# Side-chain variants of a minibinder against a bacterial Fe-S metabolism protein

The target is a bacterial Fe-S metabolism associated domain-containing protein.

Target sequence: MKINTTLNEIEELFSIFDDPKDKLAQLMDIAKESESMTDLERTDDAKVSGCTSQAWVICEKRDKNYFFKCDSDALIVKGLLALLCKIYSGHESKEIQAVNHADILKTVGLSGLISIQRTNGFASAVTKIHEMST

Starting binder sequence: MSSRERAKKLLRQVERLARQPRTEMGEIILRALIREIIKSLRKAIREGDREAIRILKRALREAIYMRVRFYGN

Predicted structure:
Amino acid sequence: MKINTTLNEIEELFSIFDDPKDKLAQLMDIAKESESMTDLERTDDAKVSGCTSQAWVICEKRDKNYFFKCDSDALIVKGLLALLCKIYSGHESKEIQAVNHADILKTVGLSGLISIQRTNGFASAVTKIHEMST
Amino acid sequence: MSSRERAKKLLRQVERLARQPRTEMGEIILRALIREIIKSLRKAIREGDREAIRILKRALREAIYMRVRFYGN
Repeated sequence: MKINTTLNEIEELFSIFDDPKDKLAQLMDIAKESESMTDLERTDDAKVSGCTSQAWVICEKRDKNYFFKCDSDALIVKGLLALLCKIYSGHESKEIQAVNHADILKTVGLSGLISIQRTNGFASAVTKIHEMST
Repeated sequence: MSSRERAKKLLRQVERLARQPRTEMGEIILRALIREIIKSLRKAIREGDREAIRILKRALREAIYMRVRFYGN
């Protein structure tokens, strides 16, 4: 329920732009405004495997809800991960497990706009989030 | 999409946002709307599309009012 509200807001955001380049620009703006991880947070355990760029995800559980922080050394990847953090944070495991990477990319209208390598890295990040929130 | 249709779409999106509860994402959406309205207004002015200009000016006024009143910007 709550996770669908965030997905709908992100869909609304990206629906503003007709030009794919403007969608990517919005994604980069999101990345620039996102909090970066500290060196202490960027551990080997936090690394997302299968990414050509370096990407990290960490998780904190508060009661039944999970909270995520993400980072990357590549701006577009960082923007994609920032969206993941917005979508998945503040929810219980069951709700998180119900939303996969394809649903997110389809909802935001980015499924054909980013490289296959970035799509695979995005999927790996979602897999890691699901594993962290079992 | 024609400038006129684009203008109508942006106005509808501003009006829809105005009816929603205030959220962190709402501020991000509002900033994106203002950017696209200004971009579209420049294009409509270059084309001389007076109806699109009228609609976009209305959309901009409502978006700026919402920014000041609801988001403190």

All structures and effects described here come from a structure prediction model, and real binding may differ.

## The second helix

The first mutant changes binder arginine 31, which forms a salt bridge with target Glu33, to asparagine. The predicted association with the target seems to hold. Asn31 makes no lasting contact, suggesting that the bridge contributes little. The parent sequence, which is replaced only when a mutant improves on it, keeps Arg31.

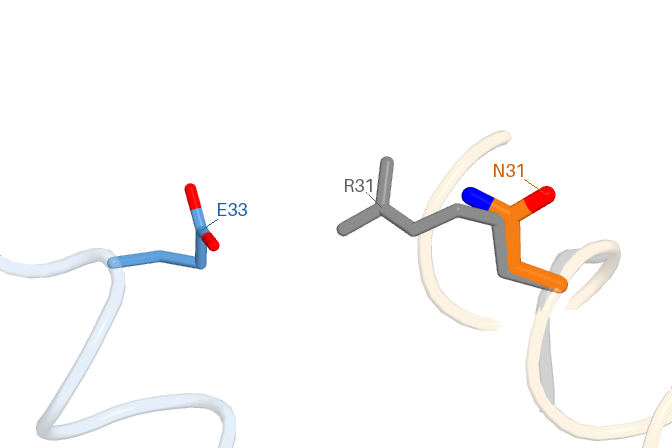
Arginine 31 to asparagine near target Glu33, with the old side chain gray, the new one orange and target residues blue. Only one of the repeated predictions is pictured each time, with dashes for its possible hydrogen bonds; the discussion ignores those that don't recur across predictions.

The binder is next altered from alanine 32, which rests against target Phe17, to isoleucine. Its modelled grip is greatly loosened. No reliable bound arrangement emerges, possibly because the branched side chain cannot fit where a methyl group did.

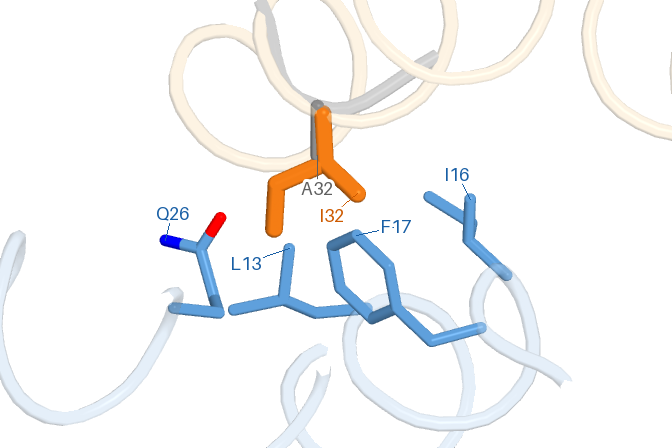
Alanine 32 to isoleucine, overlaid on the parent's pose, with target Leu13, Ile16, Phe17 and Gln26.

Mutating arginine 31 to glutamate reverses the charge that pairs with target Glu33. Predicted affinity roughly matches that of the parent sequence. Glu31 has no steady partner and may avoid repulsion by facing the solvent.

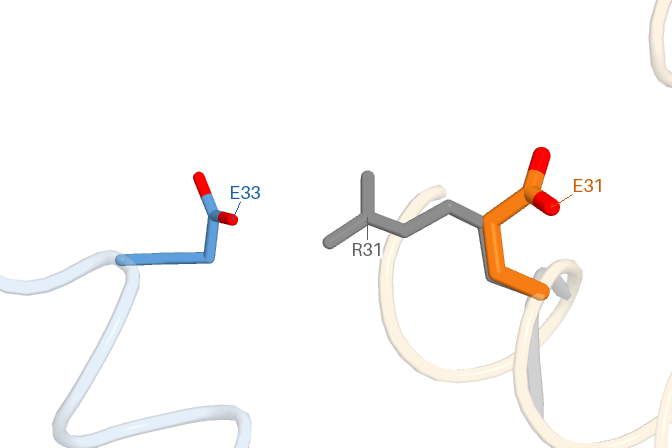
Arginine 31 to glutamate near target Glu33.

Binder Arg35 hydrogen-bonds to target Gln26 and forms a salt bridge with target Asp29. With arginine 35 to lysine, the computed association appears to hold. Lysine keeps the bridge without the hydrogen bond, so the charge is probably what matters most. Arg35 stays.

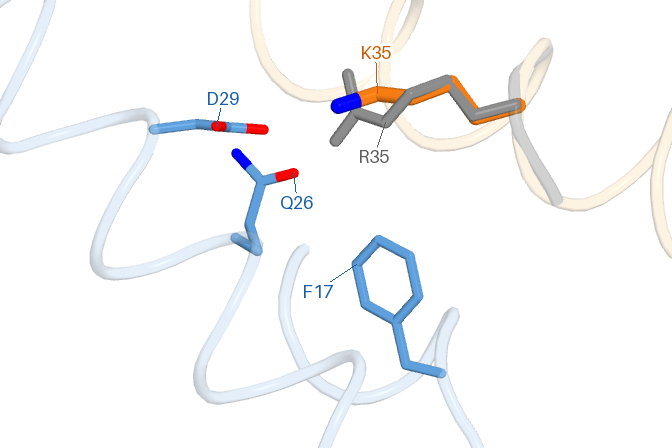
Arginine 35 to lysine with target Phe17, Gln26 and Asp29.

Glutamate 36 to leucine removes a binder side chain that lies against target Ile16 and Phe17, close to the like charge of Asp22. The predicted grip loosens. Although leucine should relieve the repulsion, the mutant has no dependable placement, and the contacts leave the loss unexplained.

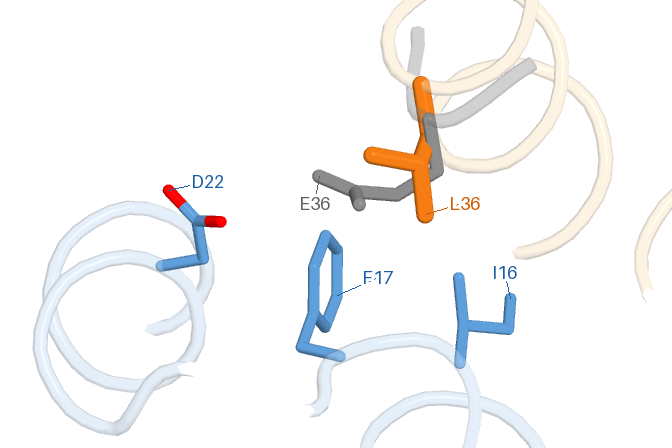
Glutamate 36 to leucine with target Ile16, Phe17 and Asp22.

## The first helix

Binder Arg6 hydrogen-bonds to the backbone of target Ile16 and lies against target Asp18, forming a salt bridge. With arginine 6 to leucine, expected affinity falls below the parent's. The binding mode becomes uncertain, plausibly because leucine can supply neither polar interaction.

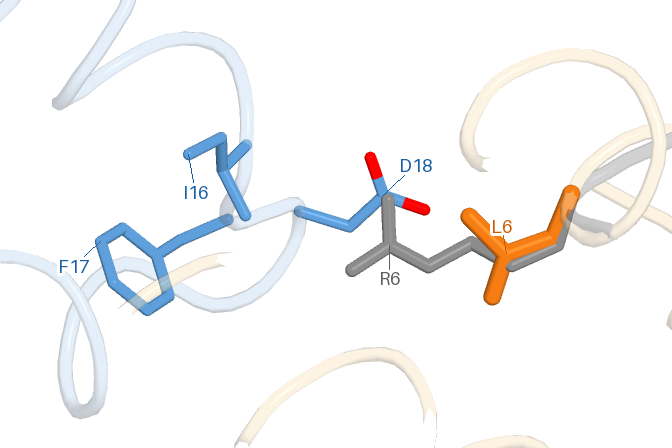
Arginine 6 to leucine, overlaid on the parent's pose, with target Ile16, Phe17 and Asp18.

Arginine 6 to tyrosine offers the same target residues, Ile16 and Asp18, a ring and a hydroxyl group. The modelled association seems to deteriorate. Again no convincing complex forms, which suggests that a neutral hydrogen-bond donor cannot replace the flexible cation.

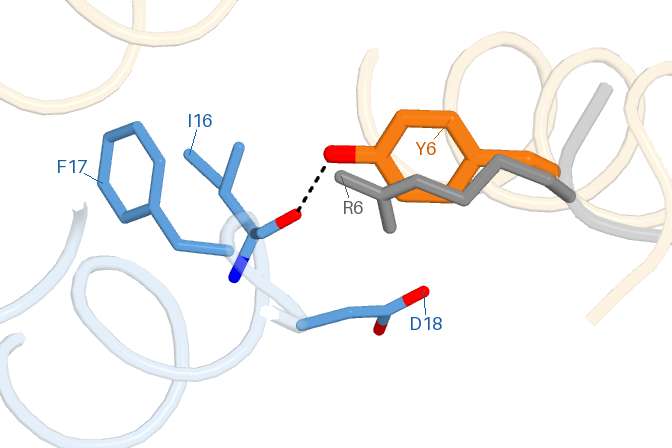
Arginine 6 to tyrosine with target Ile16, Phe17 and Asp18.

Glutamine 13 to methionine replaces a binder residue that hydrogen-bonds to target Ser15 and touches Ile16. The predicted grip is greatly tightened. Met13 gives up the hydrogen bond and lies against target Glu12 and Ile16. Covering their nonpolar atoms probably gains more than a hydrogen bond that must compete with water. Met13 enters the parent sequence.

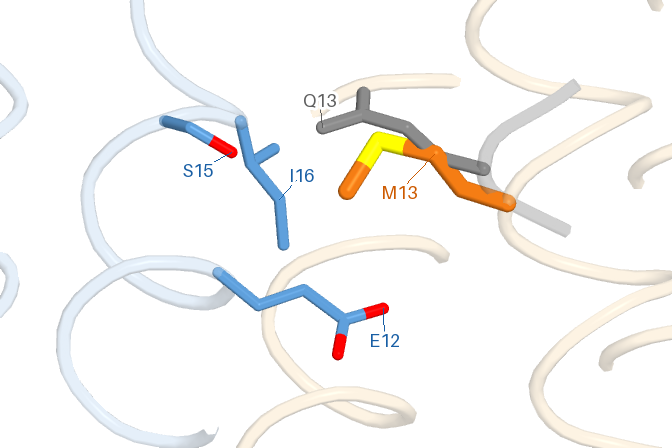
Glutamine 13 to methionine with target Glu12, Ser15 and Ile16.

## Across the two-helix face

Binder Met25 now nestles against target Glu9, Ile10 and Leu13. With methionine 25 to leucine, computed affinity is about level with the parent's. Leucine keeps the contacts with Glu9 and Ile10 but not Leu13, so a shorter hydrophobic group appears sufficient. Met25 is retained.

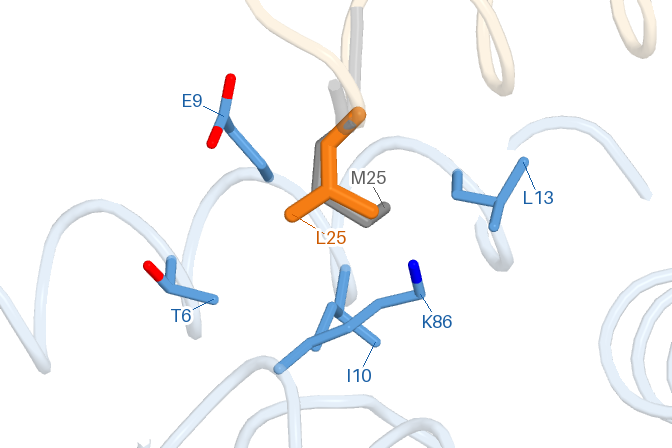
Methionine 25 to leucine with target Glu9, Ile10 and Leu13.

Arginine 6 to lysine changes the cation that meets the target's Ile16 backbone and Asp18. The predicted association seems to improve. Lys6 keeps both interactions and also rests against Asp18, while binder Glu36 now lies near that same acid. The smaller charged group may fit more snugly, though the contacts differ little. Lys6 is carried forward.

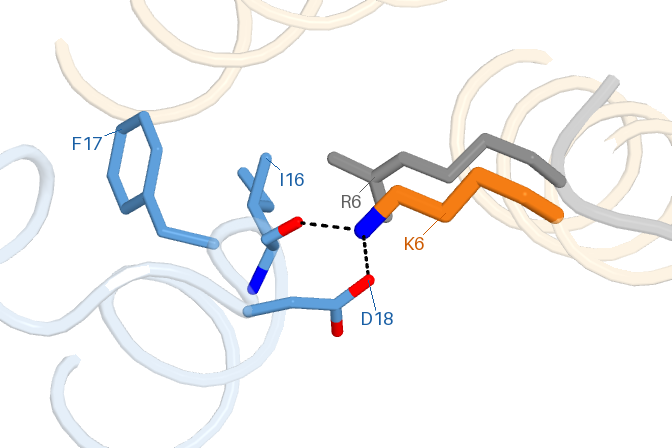
Arginine 6 to lysine with target Ile16, Phe17 and Asp18.

The binder is then altered from lysine 9, a hydrogen-bond donor to the backbone of target Ser15, to glutamine. Its computed grip slackens. Gln9 only grazes Ser15, and the lost bond is the likely cost, even though binder Glu36 is no longer close to target Asp18.

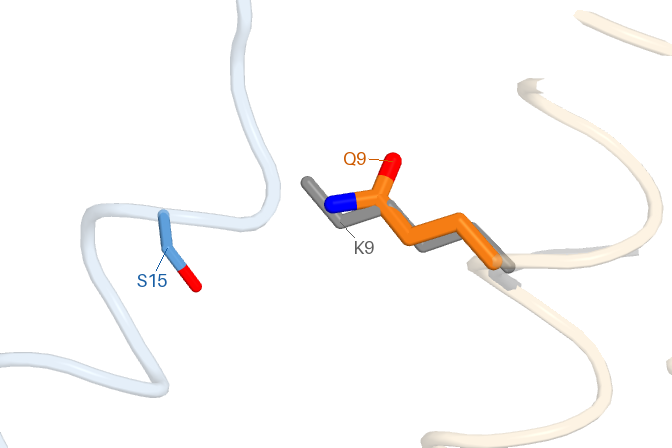
Lysine 9 to glutamine near target Ser15.

Methionine 25 to lysine puts a charge where the binder touches target Glu9, Ile10 and Leu13. Predicted affinity drops far below the parent's. The mutant cannot be placed with confidence. Since leucine is tolerated, the penalty probably comes from burying a charge against nonpolar side chains.

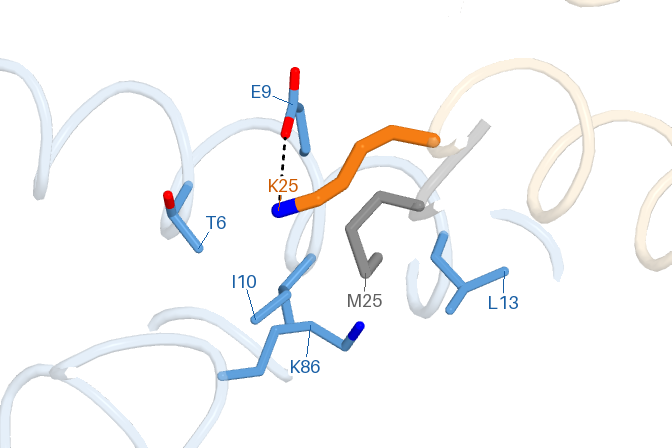
Methionine 25 to lysine with target Glu9, Ile10, Leu13 and Lys86.

Binder Glu36 contacts target Ile16 and Phe17, near the acids Asp18 and Asp22. With glutamate 36 to tryptophan, the modelled association deteriorates sharply. No well-defined complex results. The large ring may crowd the interface, although bulk alone would not account for the leucine result.

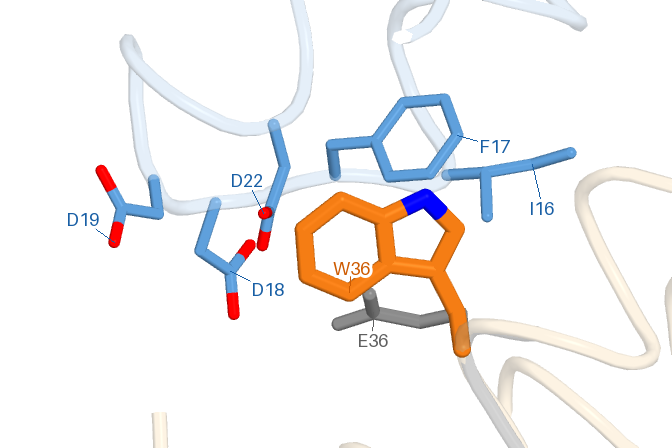
Glutamate 36 to tryptophan, overlaid on the parent's pose, with target Ile16, Phe17, Asp18 and Asp22.

Alanine 32 to glutamine lengthens the binder side chain that meets target Phe17. The expected grip becomes much looser, and the binder's position is uncertain. Polar glutamine and nonpolar isoleucine fare alike here, which points to a lack of room.

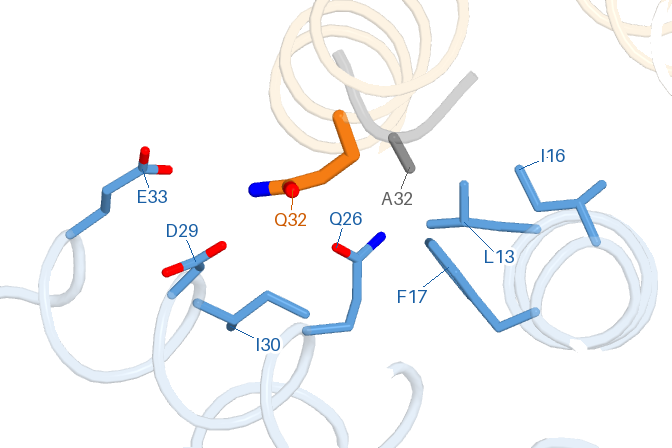
Alanine 32 to glutamine with target Leu13, Phe17, Gln26 and Ile30.

## The connecting loop and the polar rim

Thr23, in the binder's loop, only brushes target Glu9 in the current parent. With threonine 23 to asparagine, predicted affinity decreases. Asn23 hydrogen-bonds to Glu9, so the contacts do not explain the decline. Threonine may better support the turn into the second helix.

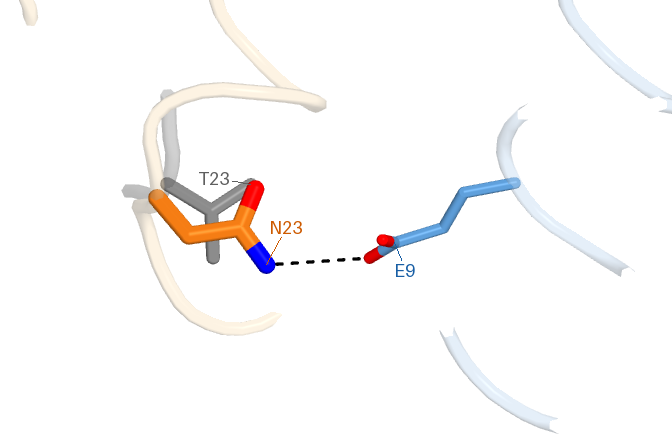
Threonine 23 to asparagine near target Glu9.

Arginine 35 to histidine shortens the side chain that reaches target Gln26 and Asp29. The computed association seems to weaken. His35 holds neither partner, and binder Glu36 is no longer near target Asp18. Mostly neutral histidine probably lacks the reach and charge that arginine and lysine share.

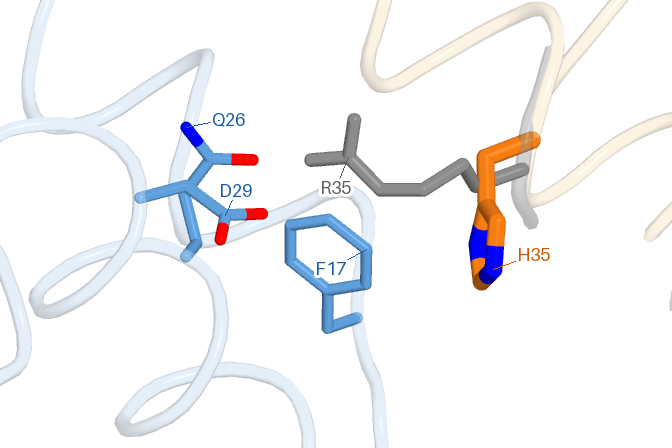
Arginine 35 to histidine with target Phe17, Gln26 and Asp29.

Glutamine 20 to arginine alters a binder loop residue with no stable target contact. The predicted grip tightens. Arg20 forms a salt bridge with target Glu12, the likely source of the gain, and the close approach of binder Glu36 to target Asp18 disappears. Arg20 joins the parent sequence.

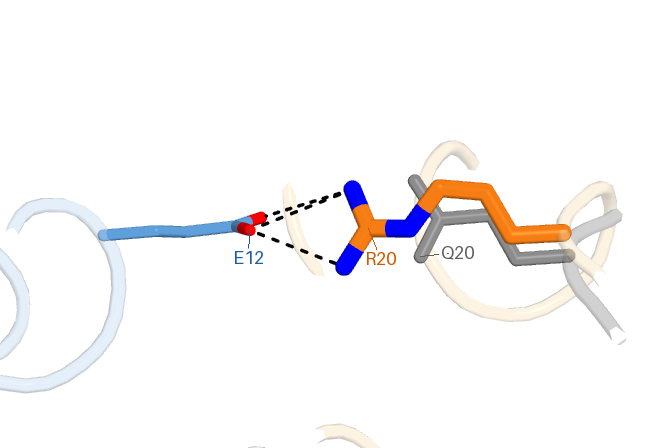
Glutamine 20 to arginine near target Glu12.

Arginine 31 to lysine preserves the charge facing target Glu33. Modelled affinity is about the same as the parent's. Lys31 does not sustain the salt bridge, further evidence that this pair is dispensable. Arg31 remains.

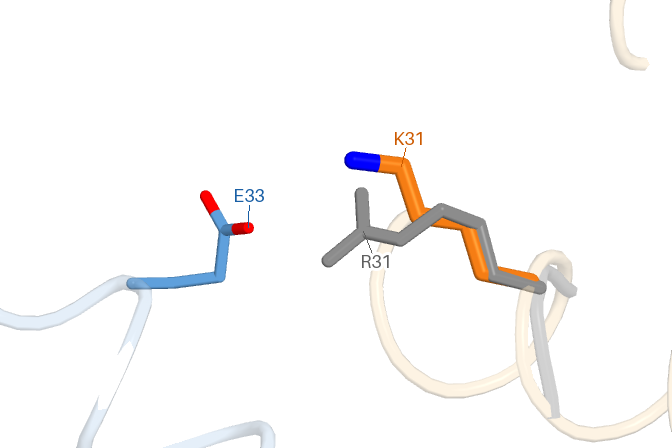
Arginine 31 to lysine near target Glu33.

Binder Lys6 bonds to the target's Ile16 backbone and pairs with Asp18. With lysine 6 to tryptophan, the predicted association deteriorates greatly. Trp6 spreads over target Ile16, Phe17 and Asp18 without either polar interaction, and binder Thr23 loses the hydrogen bond it makes to target Glu9 in this parent. Extra packing apparently cannot compensate.

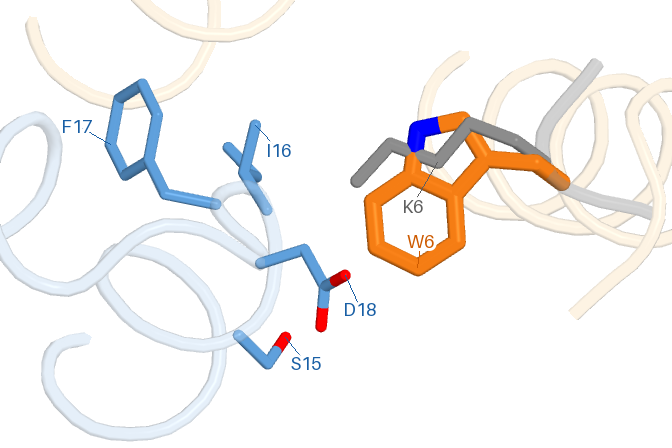
Lysine 6 to tryptophan with target Ser15, Ile16, Phe17 and Asp18.

## The whole interface

The best design combines glutamine 13 to methionine, arginine 6 to lysine and glutamine 20 to arginine. It has a confidently modelled interface and is predicted to bind far better than the starting binder.

Final sequence: MSSREKAKKLLRMVERLARRPRTEMGEIILRALIREIIKSLRKAIREGDREAIRILKRALREAIYMRVRFYGN

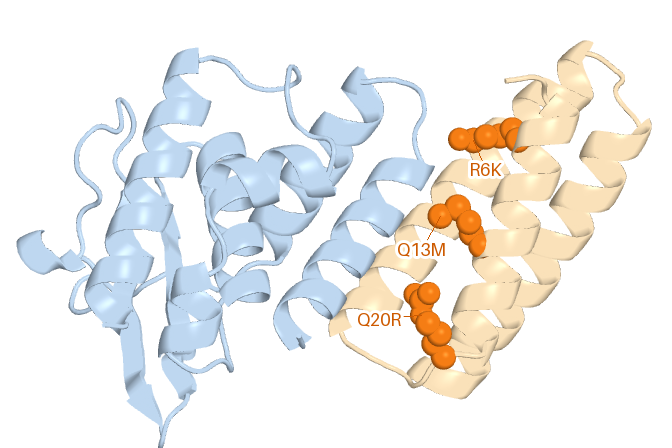
The final complex, with the target pale blue, the binder pale orange and side chains that differ from the start as orange spheres.

The predictions favor a binder that covers the target's nonpolar strip of Ile10, Leu13, Ile16 and Phe17. They prefer methionine at binder position 13, methionine or leucine at 25, and the small alanine at 32. Binder Ile28, Ile29 and Leu33 also line this strip, but are untested.

Around the strip, the predictions favor long, positive side chains facing the target's acids: lysine at binder position 6 for Asp18, arginine at 20 for Glu12, and arginine or lysine at 35 for Asp29. Binder Lys6 and Lys9 also hydrogen-bond to the target's backbone. Not every salt bridge appears to matter, since binder position 31 accepts neutral, negative and positive residues.

The changes to avoid, on these predictions, are bulk at binder position 32, a lysine at 25, and uncharged residues at 6, 9 or 35. Binder Thr23 and Glu36 are also best kept: a replacement that adds a hydrogen bond or removes an apparent repulsion can still weaken predicted binding.